User: The target is UvsY, from an uncultured Caudovirales phage.

Target sequence: MEKQTELESLLETWKKDSKINSTEPGRELLNIPVLHGKYLNILSNHKVALKRLEIEYAKLKRVKWEYYSGKMDETTLKKYGWNQFPYVLKSDISTYMESDDDLTKITETKIIYEEIIDVCTAILKELNSRTYQLKAFIDYEKFIQGV

Starting binder: SDDDDSDEGLTLETVEKFAPLLAKFQTALMSGDFQGALEVERQLAALGLSPSKTRRLWVLYLPEIQRYAEREAAAQ

Folding the sequences together gives this model.
């Protein structure tokens, strides 16, 4: 799935970006804002996209419930290009909803976006910690040199 | 000056071997106790880990060493 590949690409990109040249801590410190901006942008874009998916899901869920419960009027059925849904027991409606292909696609995409958000959040925490550690180390190097 | 610029021993296994002292190094650095950090480097050098490798391991494995230091702080 295209969104699964996006997560795999993110993880591969971080694997490369996470490498530190231990002999150049000052240069690594200067690179942290660049990495922070990169992953903050990815995080922000996916948070917005996730909220849009949640809104779309809620709207589609109501529409699908009307469809599976047999309450959808003829005008709305024509709008979606759907035929009247045959009779089902009221207790079975949730099963049809939970297995609906359109609702399921949104749910699968939401799961991927949530994982991308979690990964970026963890990366940003790592970069913040790295910043403080490298600053402390640079101050230590000055101490050793007697400045 | 530090002449040990080889990459030998810059591994997570080495971090685990020296974890208690590397955690002390981390804690000293982050609290501004640079005399304490220097003393930890001397202790590590006595065990065969040069000050250059101590610093390089610390930079390479920042998250792992920070986690060891956090566990030590939580324990007491």
């Amino acid at each position: 799935m295209e969104k699964q590949t996006e997560l795999e690409s993110l993880l591969e990109t971080w694997k490369k970006d996470s490498k530190i040249n231990s002999t150049e801590p000052g240069r690594e410190l200067l690179n942290i804002p660049v990495l922070h901006g990169k992953y903050l942008n990815i995080l922000s874009n996916h948070k917005v996209a996730l909220k849009r998916l949640e809104i779309e899901y809620a709207k589609l869920k109501r529409v699908k419930w009307e469809y599976y419960s047999g309450k959808m009027d003829e005008t709305t059925l024509k709008k979606y290009g759907w035929n009247q849904f045959p009779y089902v027991l009221k207790s079975d409606i949730s099963t049809y909803m939970e297995s609906d292909d359109d609702l399921t696609k949104i749910t699968e995409t939401k799961i991927i976006y949530e994982e991308i958000i979690d990964v970026c959040t963890a990366i940003l925490k790592e970069l913040n910690s790295r910043t403080y550690q490298l600053k402390a180390f640079i101050d230590y190097e000055k101490f050793i040199q007697g400045v | 000056s530090d002449d040990d610029d080889s990459d030998e021993g810059l591994t997570l296994e080495t971090v685990e071997k020296f974890a208690p002292l590397l955690a002390k190094f981390q804690t000293a650095l982050m609290s501004g106790d640079f005399q304490g950090a220097l003393e930890v480097e001397r202790q590590l050098a006595a065990l065969g880990l040069s000050p250059s490798k101590t610093r390089r391991l610390w930079v390479l494995y920042l998250p792992e060493i920070q986690r060891y230091a956090e566990r030590e702080a939580a324990a007491q």

Every structure and binding outcome here is computed, and none has been measured.

The first variant changes the binder's leucine 29 to valine and leucine 60 to isoleucine. Leu29 rests on target Tyr140, and Leu60 grazes target Ile20 and Ser22. How does it stack up against the starting design on predicted binding?

Expert: Far behind it. No reliable bound arrangement emerges. Both replacements branch close to the backbone, which may suit these helices poorly, but their effects cannot be separated.

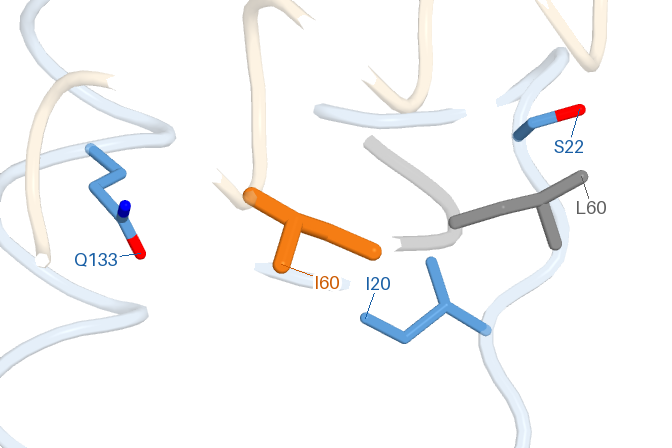
Leucine 60 to isoleucine, overlaid on the earlier pose near target Ile20, Ser22 and Gln133, with the old side chain gray, the new orange and target residues blue. Dashes in these pictures mark polar contacts in a single prediction; some don't hold up in repeat predictions, and the text doesn't count them.

User: Take phenylalanine 34 to alanine with leucine 62 to asparagine. Phe34 lies against target Asp139, Tyr140 and Phe143, and Leu62 against target Arg130, Gln133 and Leu134. Is predicted binding diminished?

Expert: Yes, greatly, and the binder has no dependable placement. Removing a ring and making a leucine polar probably strips nonpolar contact from two patches at once.

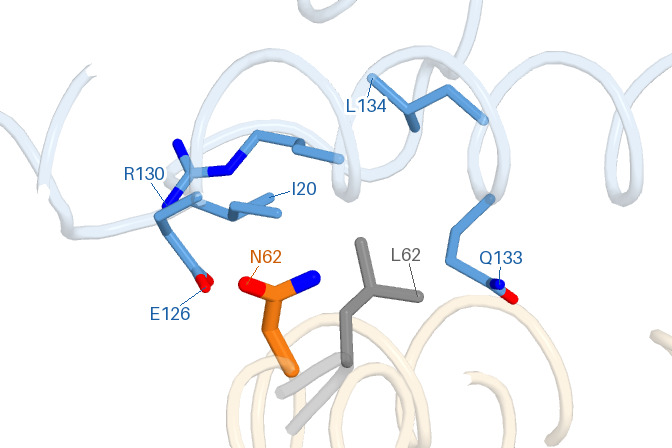
Leucine 62 to asparagine, with target Ile20, Glu126, Arg130, Gln133 and Leu134.

User: Suppose the only differences are leucine 38 to isoleucine and glutamate 70 to isoleucine. Leu38 brushes target Tyr140 and Phe143, while Glu70 has no lasting contact. Does predicted binding remain the same?

Expert: No, it increases, and this becomes the current lead. Ile38 settles against target Tyr140, Phe143 and Ile144, while Ile70 makes no consistent contact. A closer fit to that hydrophobic patch may help, though either change could be responsible.

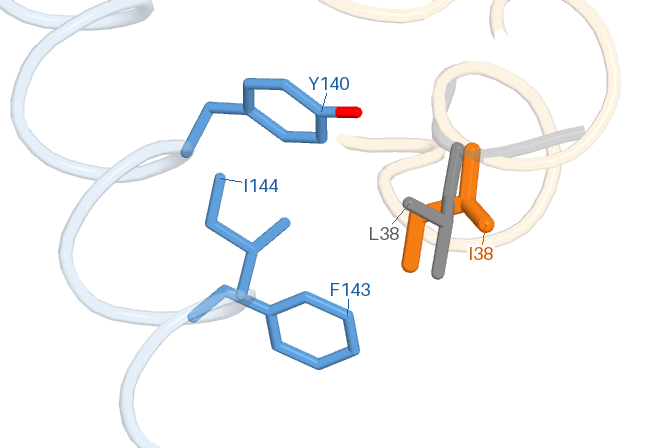
Leucine 38 to isoleucine, with target Tyr140, Phe143 and Ile144.

User: Next come glutamine 26 to asparagine and phenylalanine 34 to tyrosine. Gln26 now only skims target Gln133, and Phe34 covers target Asp139, Tyr140 and Phe143. Do they leave predicted binding intact?

Expert: No, they impair it severely. Asn26 falls out of contact, while Tyr34 keeps the same three neighbors and binder Arg55 gains a salt bridge to target Glu141. These contacts do not explain so large a loss.

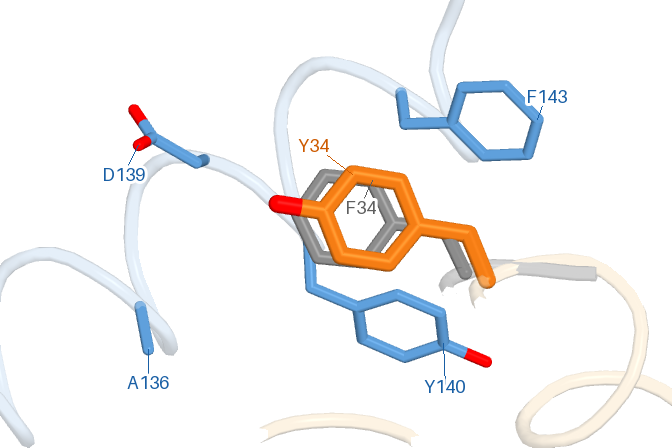
Phenylalanine 34 to tyrosine, with target Ala136, Asp139, Tyr140 and Phe143.

User: What about isoleucine 38 to leucine with proline 63 to aspartate? Ile38 meets target Tyr140, Phe143 and Ile144, and Pro63 touches target Glu126. How does this compare with the current lead?

Expert: It is predicted to fall far behind. The binder shifts, and Leu38 makes only glancing contact. Asp63 forms a salt bridge with target Arg130, but that apparently cannot offset looser hydrophobic packing, including binder Val59 leaving target Phe137.

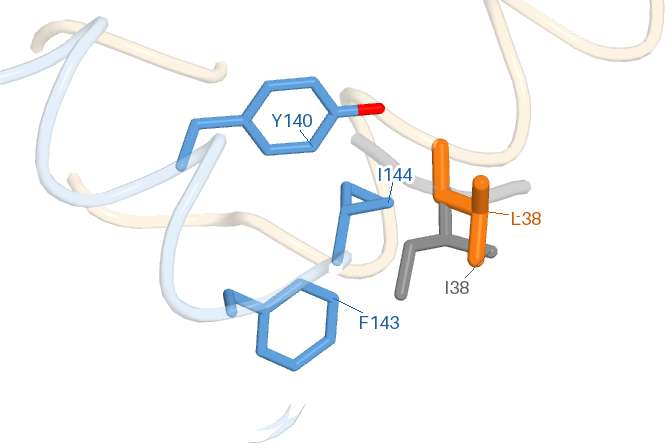
Isoleucine 38 to leucine, with target Tyr140, Phe143 and Ile144.

User: Consider glutamine 26 to serine and methionine 30 to leucine. Gln26 is just within reach of target Gln133, and Met30 spans target Tyr132, Gln133 and Ala136. Is binding expected to diminish?

Expert: Yes, the prediction is weaker. Ser26 loses contact, and Leu30 keeps only target Tyr132, adding a hydrogen bond from its own backbone. Methionine's long, flexible chain may cover this surface better.

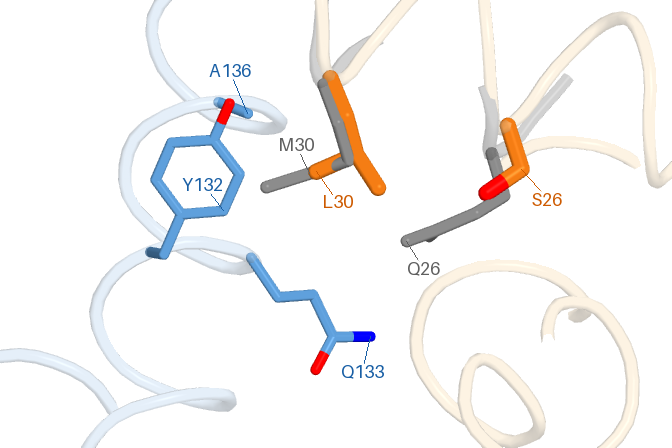
Methionine 30 to leucine and glutamine 26 to serine, with target Tyr132, Gln133 and Ala136.

User: In the third helix, Pro63 sits on target Glu126 and Arg67 has no stable partner. With proline 63 to glycine and arginine 67 to leucine, does predicted binding stay the same?

Expert: No, it rises, and both changes join the current lead. Gly63 lightly touches target Ser18 and Ile20, and Leu67 lies against target Lys15. Removing proline may let the helix settle differently, and leucine can contact lysine's carbon chain without arginine's charge repulsion. Neither change is isolated.

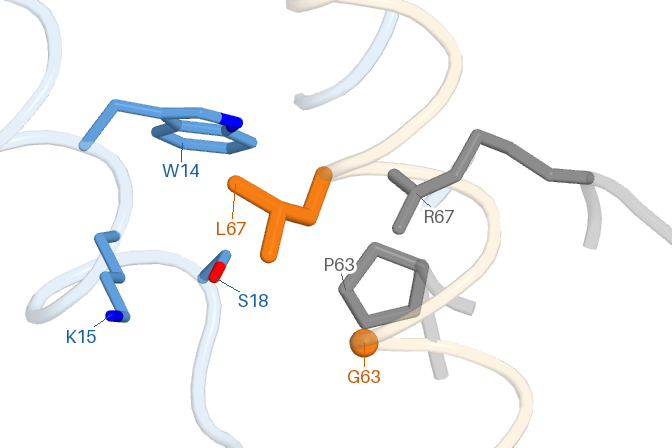
Proline 63 to glycine and arginine 67 to leucine, with the old binder overlaid on the new pose beside target Trp14, Lys15 and Ser18.

User: Leu67 now leans on target Lys15, and Ala73 grazes target Glu115 and Ala122. Do leucine 67 to glutamine and alanine 73 to valine leave modelled binding intact?

Expert: No, they impair it. Neither new residue holds a contact, and binder Gln66 loses a hydrogen bond to target Glu126. This fits a preference for a nonpolar residue at 67, though valine may also contribute.

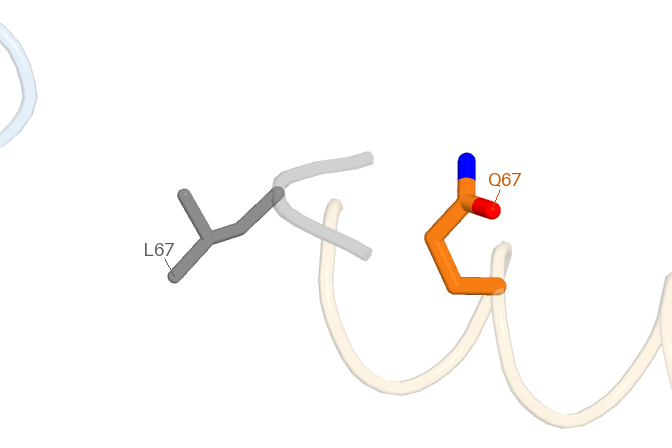
Leucine 67 to glutamine, with the old binder overlaid on the new pose and no target residue near enough to draw.

User: Take glutamine 66 to arginine and alanine 74 to valine. Gln66 hydrogen-bonds to target Glu126 and Arg130, and through its backbone to target Trp14. Ala74 touches target Leu11. Where does this variant stand?

Expert: Behind the current lead in predicted binding. Arg66 forms a salt bridge with target Glu126 and reaches target Ser129 and Gln133, but gives up Arg130 and Trp14. Val74 loses target Leu11. Glutamine both donates and accepts hydrogen bonds, which may better suit a site holding opposite charges.

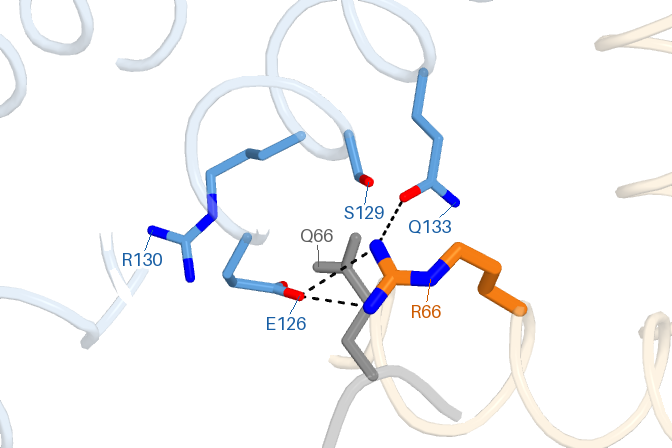
Glutamine 66 to arginine, with the old binder overlaid on the new pose beside target Glu126, Ser129, Arg130 and Gln133.

User: Leu29 contacts target Phe137 and Tyr140, while the terminal Gln76 has no regular partner. Do leucine 29 to methionine and glutamine 76 to histidine diminish predicted binding?

Expert: Yes, sharply. The binder moves, Met29 retains only target Tyr140, and His76 stays unengaged. Leucine's branched tip plausibly fits the two rings better.

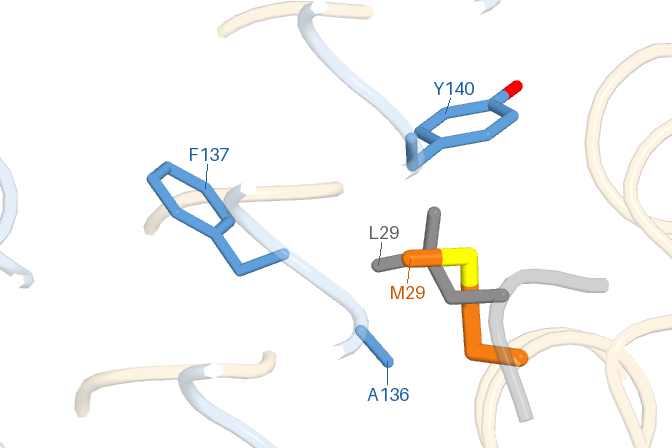
Leucine 29 to methionine, with target Ala136, Phe137 and Tyr140.

User: Phe25 rests on target Tyr140, and Trp58 on target Gln133 and Phe137. If phenylalanine 25 to methionine and tryptophan 58 to tyrosine are the only differences, is predicted binding unchanged?

Expert: No, it increases, making this the current lead. Met25 keeps target Tyr140, and Tyr58 keeps target Phe137. Binder Gln26 now lies against target Gln133 and hydrogen-bonds to it. The smaller side chains may make room for this, though their shares are unknown.

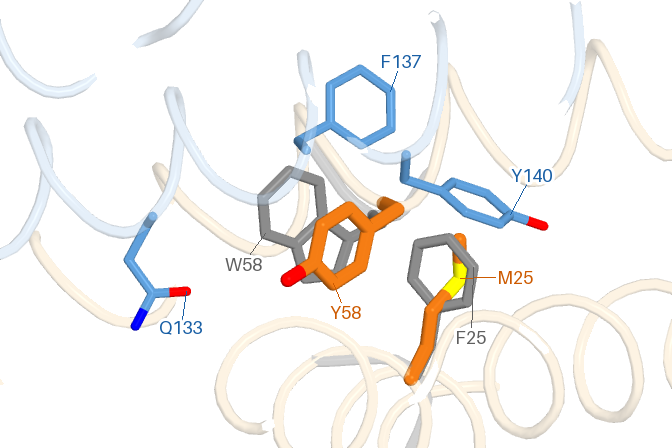
Tryptophan 58 to tyrosine and phenylalanine 25 to methionine, with target Gln133, Phe137 and Tyr140.

User: Pair phenylalanine 34 to tyrosine with serine 52 to arginine. Phe34 still meets target Asp139, Tyr140 and Phe143, and Ser52 has no firm contact. Does predicted binding survive intact?

Expert: No, it is badly impaired. Tyr34 retains its neighbors and Arg52 finds none, but binder Met25 and Gln26 lose their target contacts. The first helix may be seated less well, though the cause is unclear.

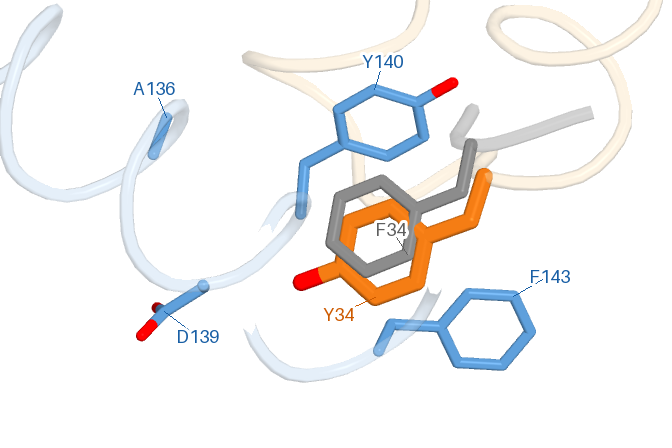
Phenylalanine 34 to tyrosine, with target Ala136, Asp139, Tyr140 and Phe143.

User: How does leucine 29 to valine with glutamine 66 to alanine stack up? Leu29 bridges target Phe137 and Tyr140, and Gln66 hydrogen-bonds to target Glu126 and Arg130.

Expert: It trails the current lead in predicted binding. Val29 trades target Phe137 for Ala136. Ala66 touches target Glu126 and bonds to target Trp14 through its backbone, but cannot make glutamine's side-chain bonds. Both replacements probably lack the needed reach.

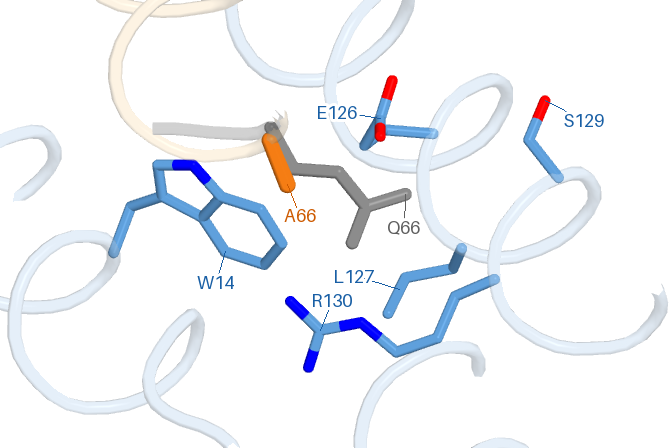
Glutamine 66 to alanine, with target Trp14, Glu126, Leu127, Ser129 and Arg130.

User: Now combine phenylalanine 34 to tyrosine with glutamate 41 to aspartate. Both original residues lie against target Tyr140, and Glu41 also hydrogen-bonds to it. Is predicted binding diminished?

Expert: Yes, drastically, with no trustworthy bound arrangement. Aspartate is one carbon shorter and may miss that bond, while the added hydroxyl at 34 could disturb the same patch.

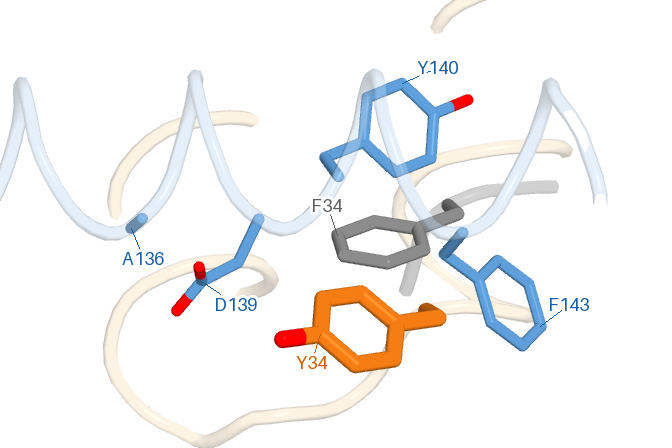
Phenylalanine 34 to tyrosine, with target Ala136, Asp139, Tyr140 and Phe143.

User: Binder Leu12 has no persistent contact, and Gln66 links target Glu126 and Arg130. With leucine 12 to glutamate and glutamine 66 to alanine, does predicted binding remain the same?

Expert: No, it decreases. Glu12 touches target Lys15 and forms a salt bridge with target Lys19, while Ala66 keeps only a contact with target Glu126. The new charge pair seemingly cannot repay the lost hydrogen bonds.

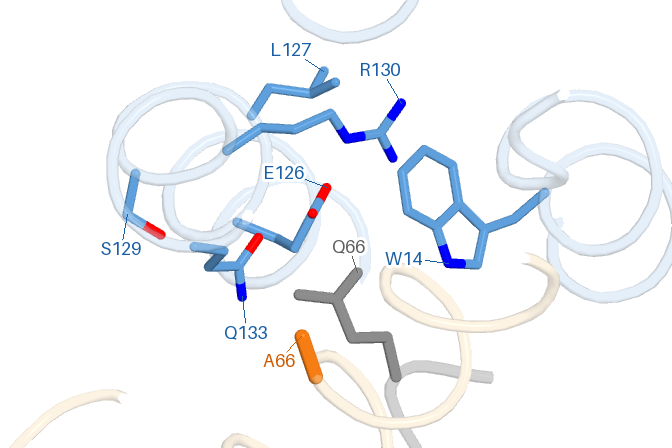
Glutamine 66 to alanine, with target Trp14, Glu126, Leu127, Ser129, Arg130 and Gln133.

User: Do phenylalanine 34 to tyrosine and glutamine 66 to alanine together leave predicted binding intact? Phe34 touches target Asp139, Tyr140 and Phe143, and Gln66 bonds to target Glu126 and Arg130.

Expert: No, they impair it. Tyr34 loses target Asp139, and Ala66 only skims its neighbors. The drop is milder than in earlier Tyr34 variants, so tyrosine alone may not account for those large losses.

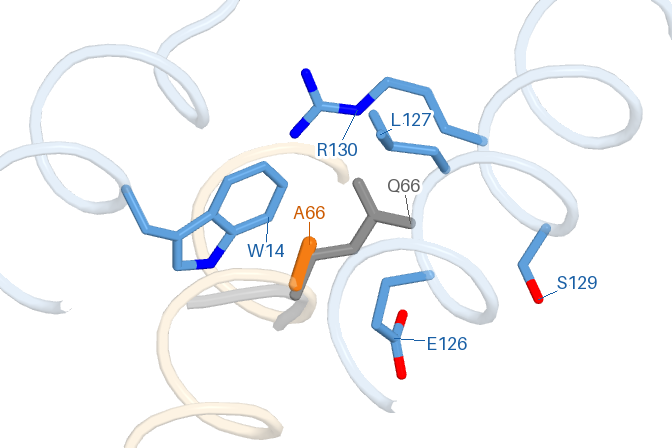
Glutamine 66 to alanine, with target Trp14, Glu126, Leu127, Ser129 and Arg130.

User: And phenylalanine 34 to tyrosine with glutamine 66 to serine, replacing those same contacts? How does that compare?

Expert: It is predicted to bind less well than the current lead. Ser66 hydrogen-bonds to target Glu126 but misses Arg130, and Tyr34 again loses target Asp139. Serine is polar but probably too short to link both partners.

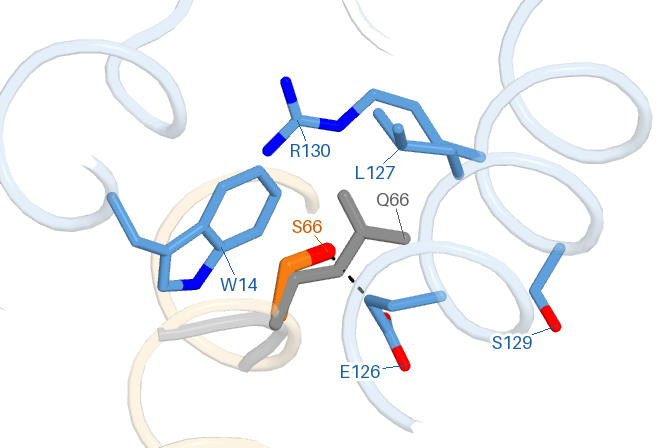
Glutamine 66 to serine, with target Trp14, Glu126, Leu127, Ser129 and Arg130.

User: Which design comes out best, and what does this target want from a binder?

Expert: The best carries Met25, Ile38, Tyr58, Gly63, Leu67 and Ile70. It is predicted to bind far better than the starting design, with a confidently modelled interface.

Final binder: SDDDDSDEGLTLETVEKFAPLLAKMQTALMSGDFQGAIEVERQLAALGLSPSKTRRLYVLYLGEIQLYAIREAAAQ

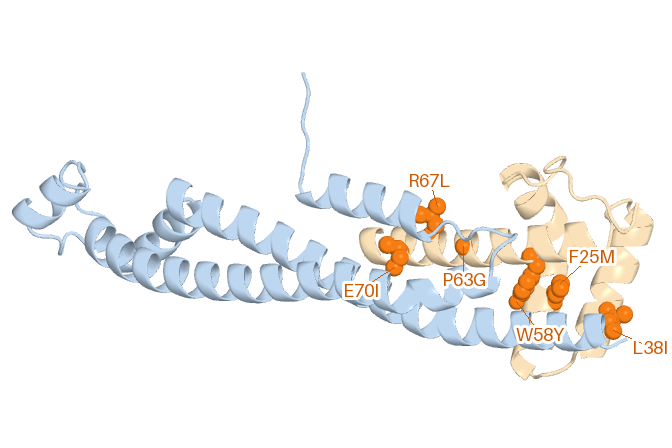
The final complex, with the target pale blue, the binder pale orange and the changed side chains as orange spheres.

The predictions favor hydrophobic cover over target Phe137, Tyr140 and Phe143, supplied by binder Met25, Leu29, Phe34, Ile38, Tyr58 and Val59, with Glu41 hydrogen-bonding to that target tyrosine. Binder Gln26 and Met30 have the reach to engage target Gln133.

Along the third helix, they favor glutamine at 66 to link target Glu126 and Arg130, and glycine at 63 paired with leucine at 67 beside target Lys15. Binder Ile70, initially unengaged, ends up against target Trp14, Ala122, Ile123 and Glu126, and the small Ala74 meets target Leu11.

Because changes come in pairs, individual preferences remain inferences. Still, the predictions argue against shortening binder residues 26, 41 or 66, replacing Leu29 or Phe34 even with close relatives, and giving up packing or hydrogen bonds for a new salt bridge.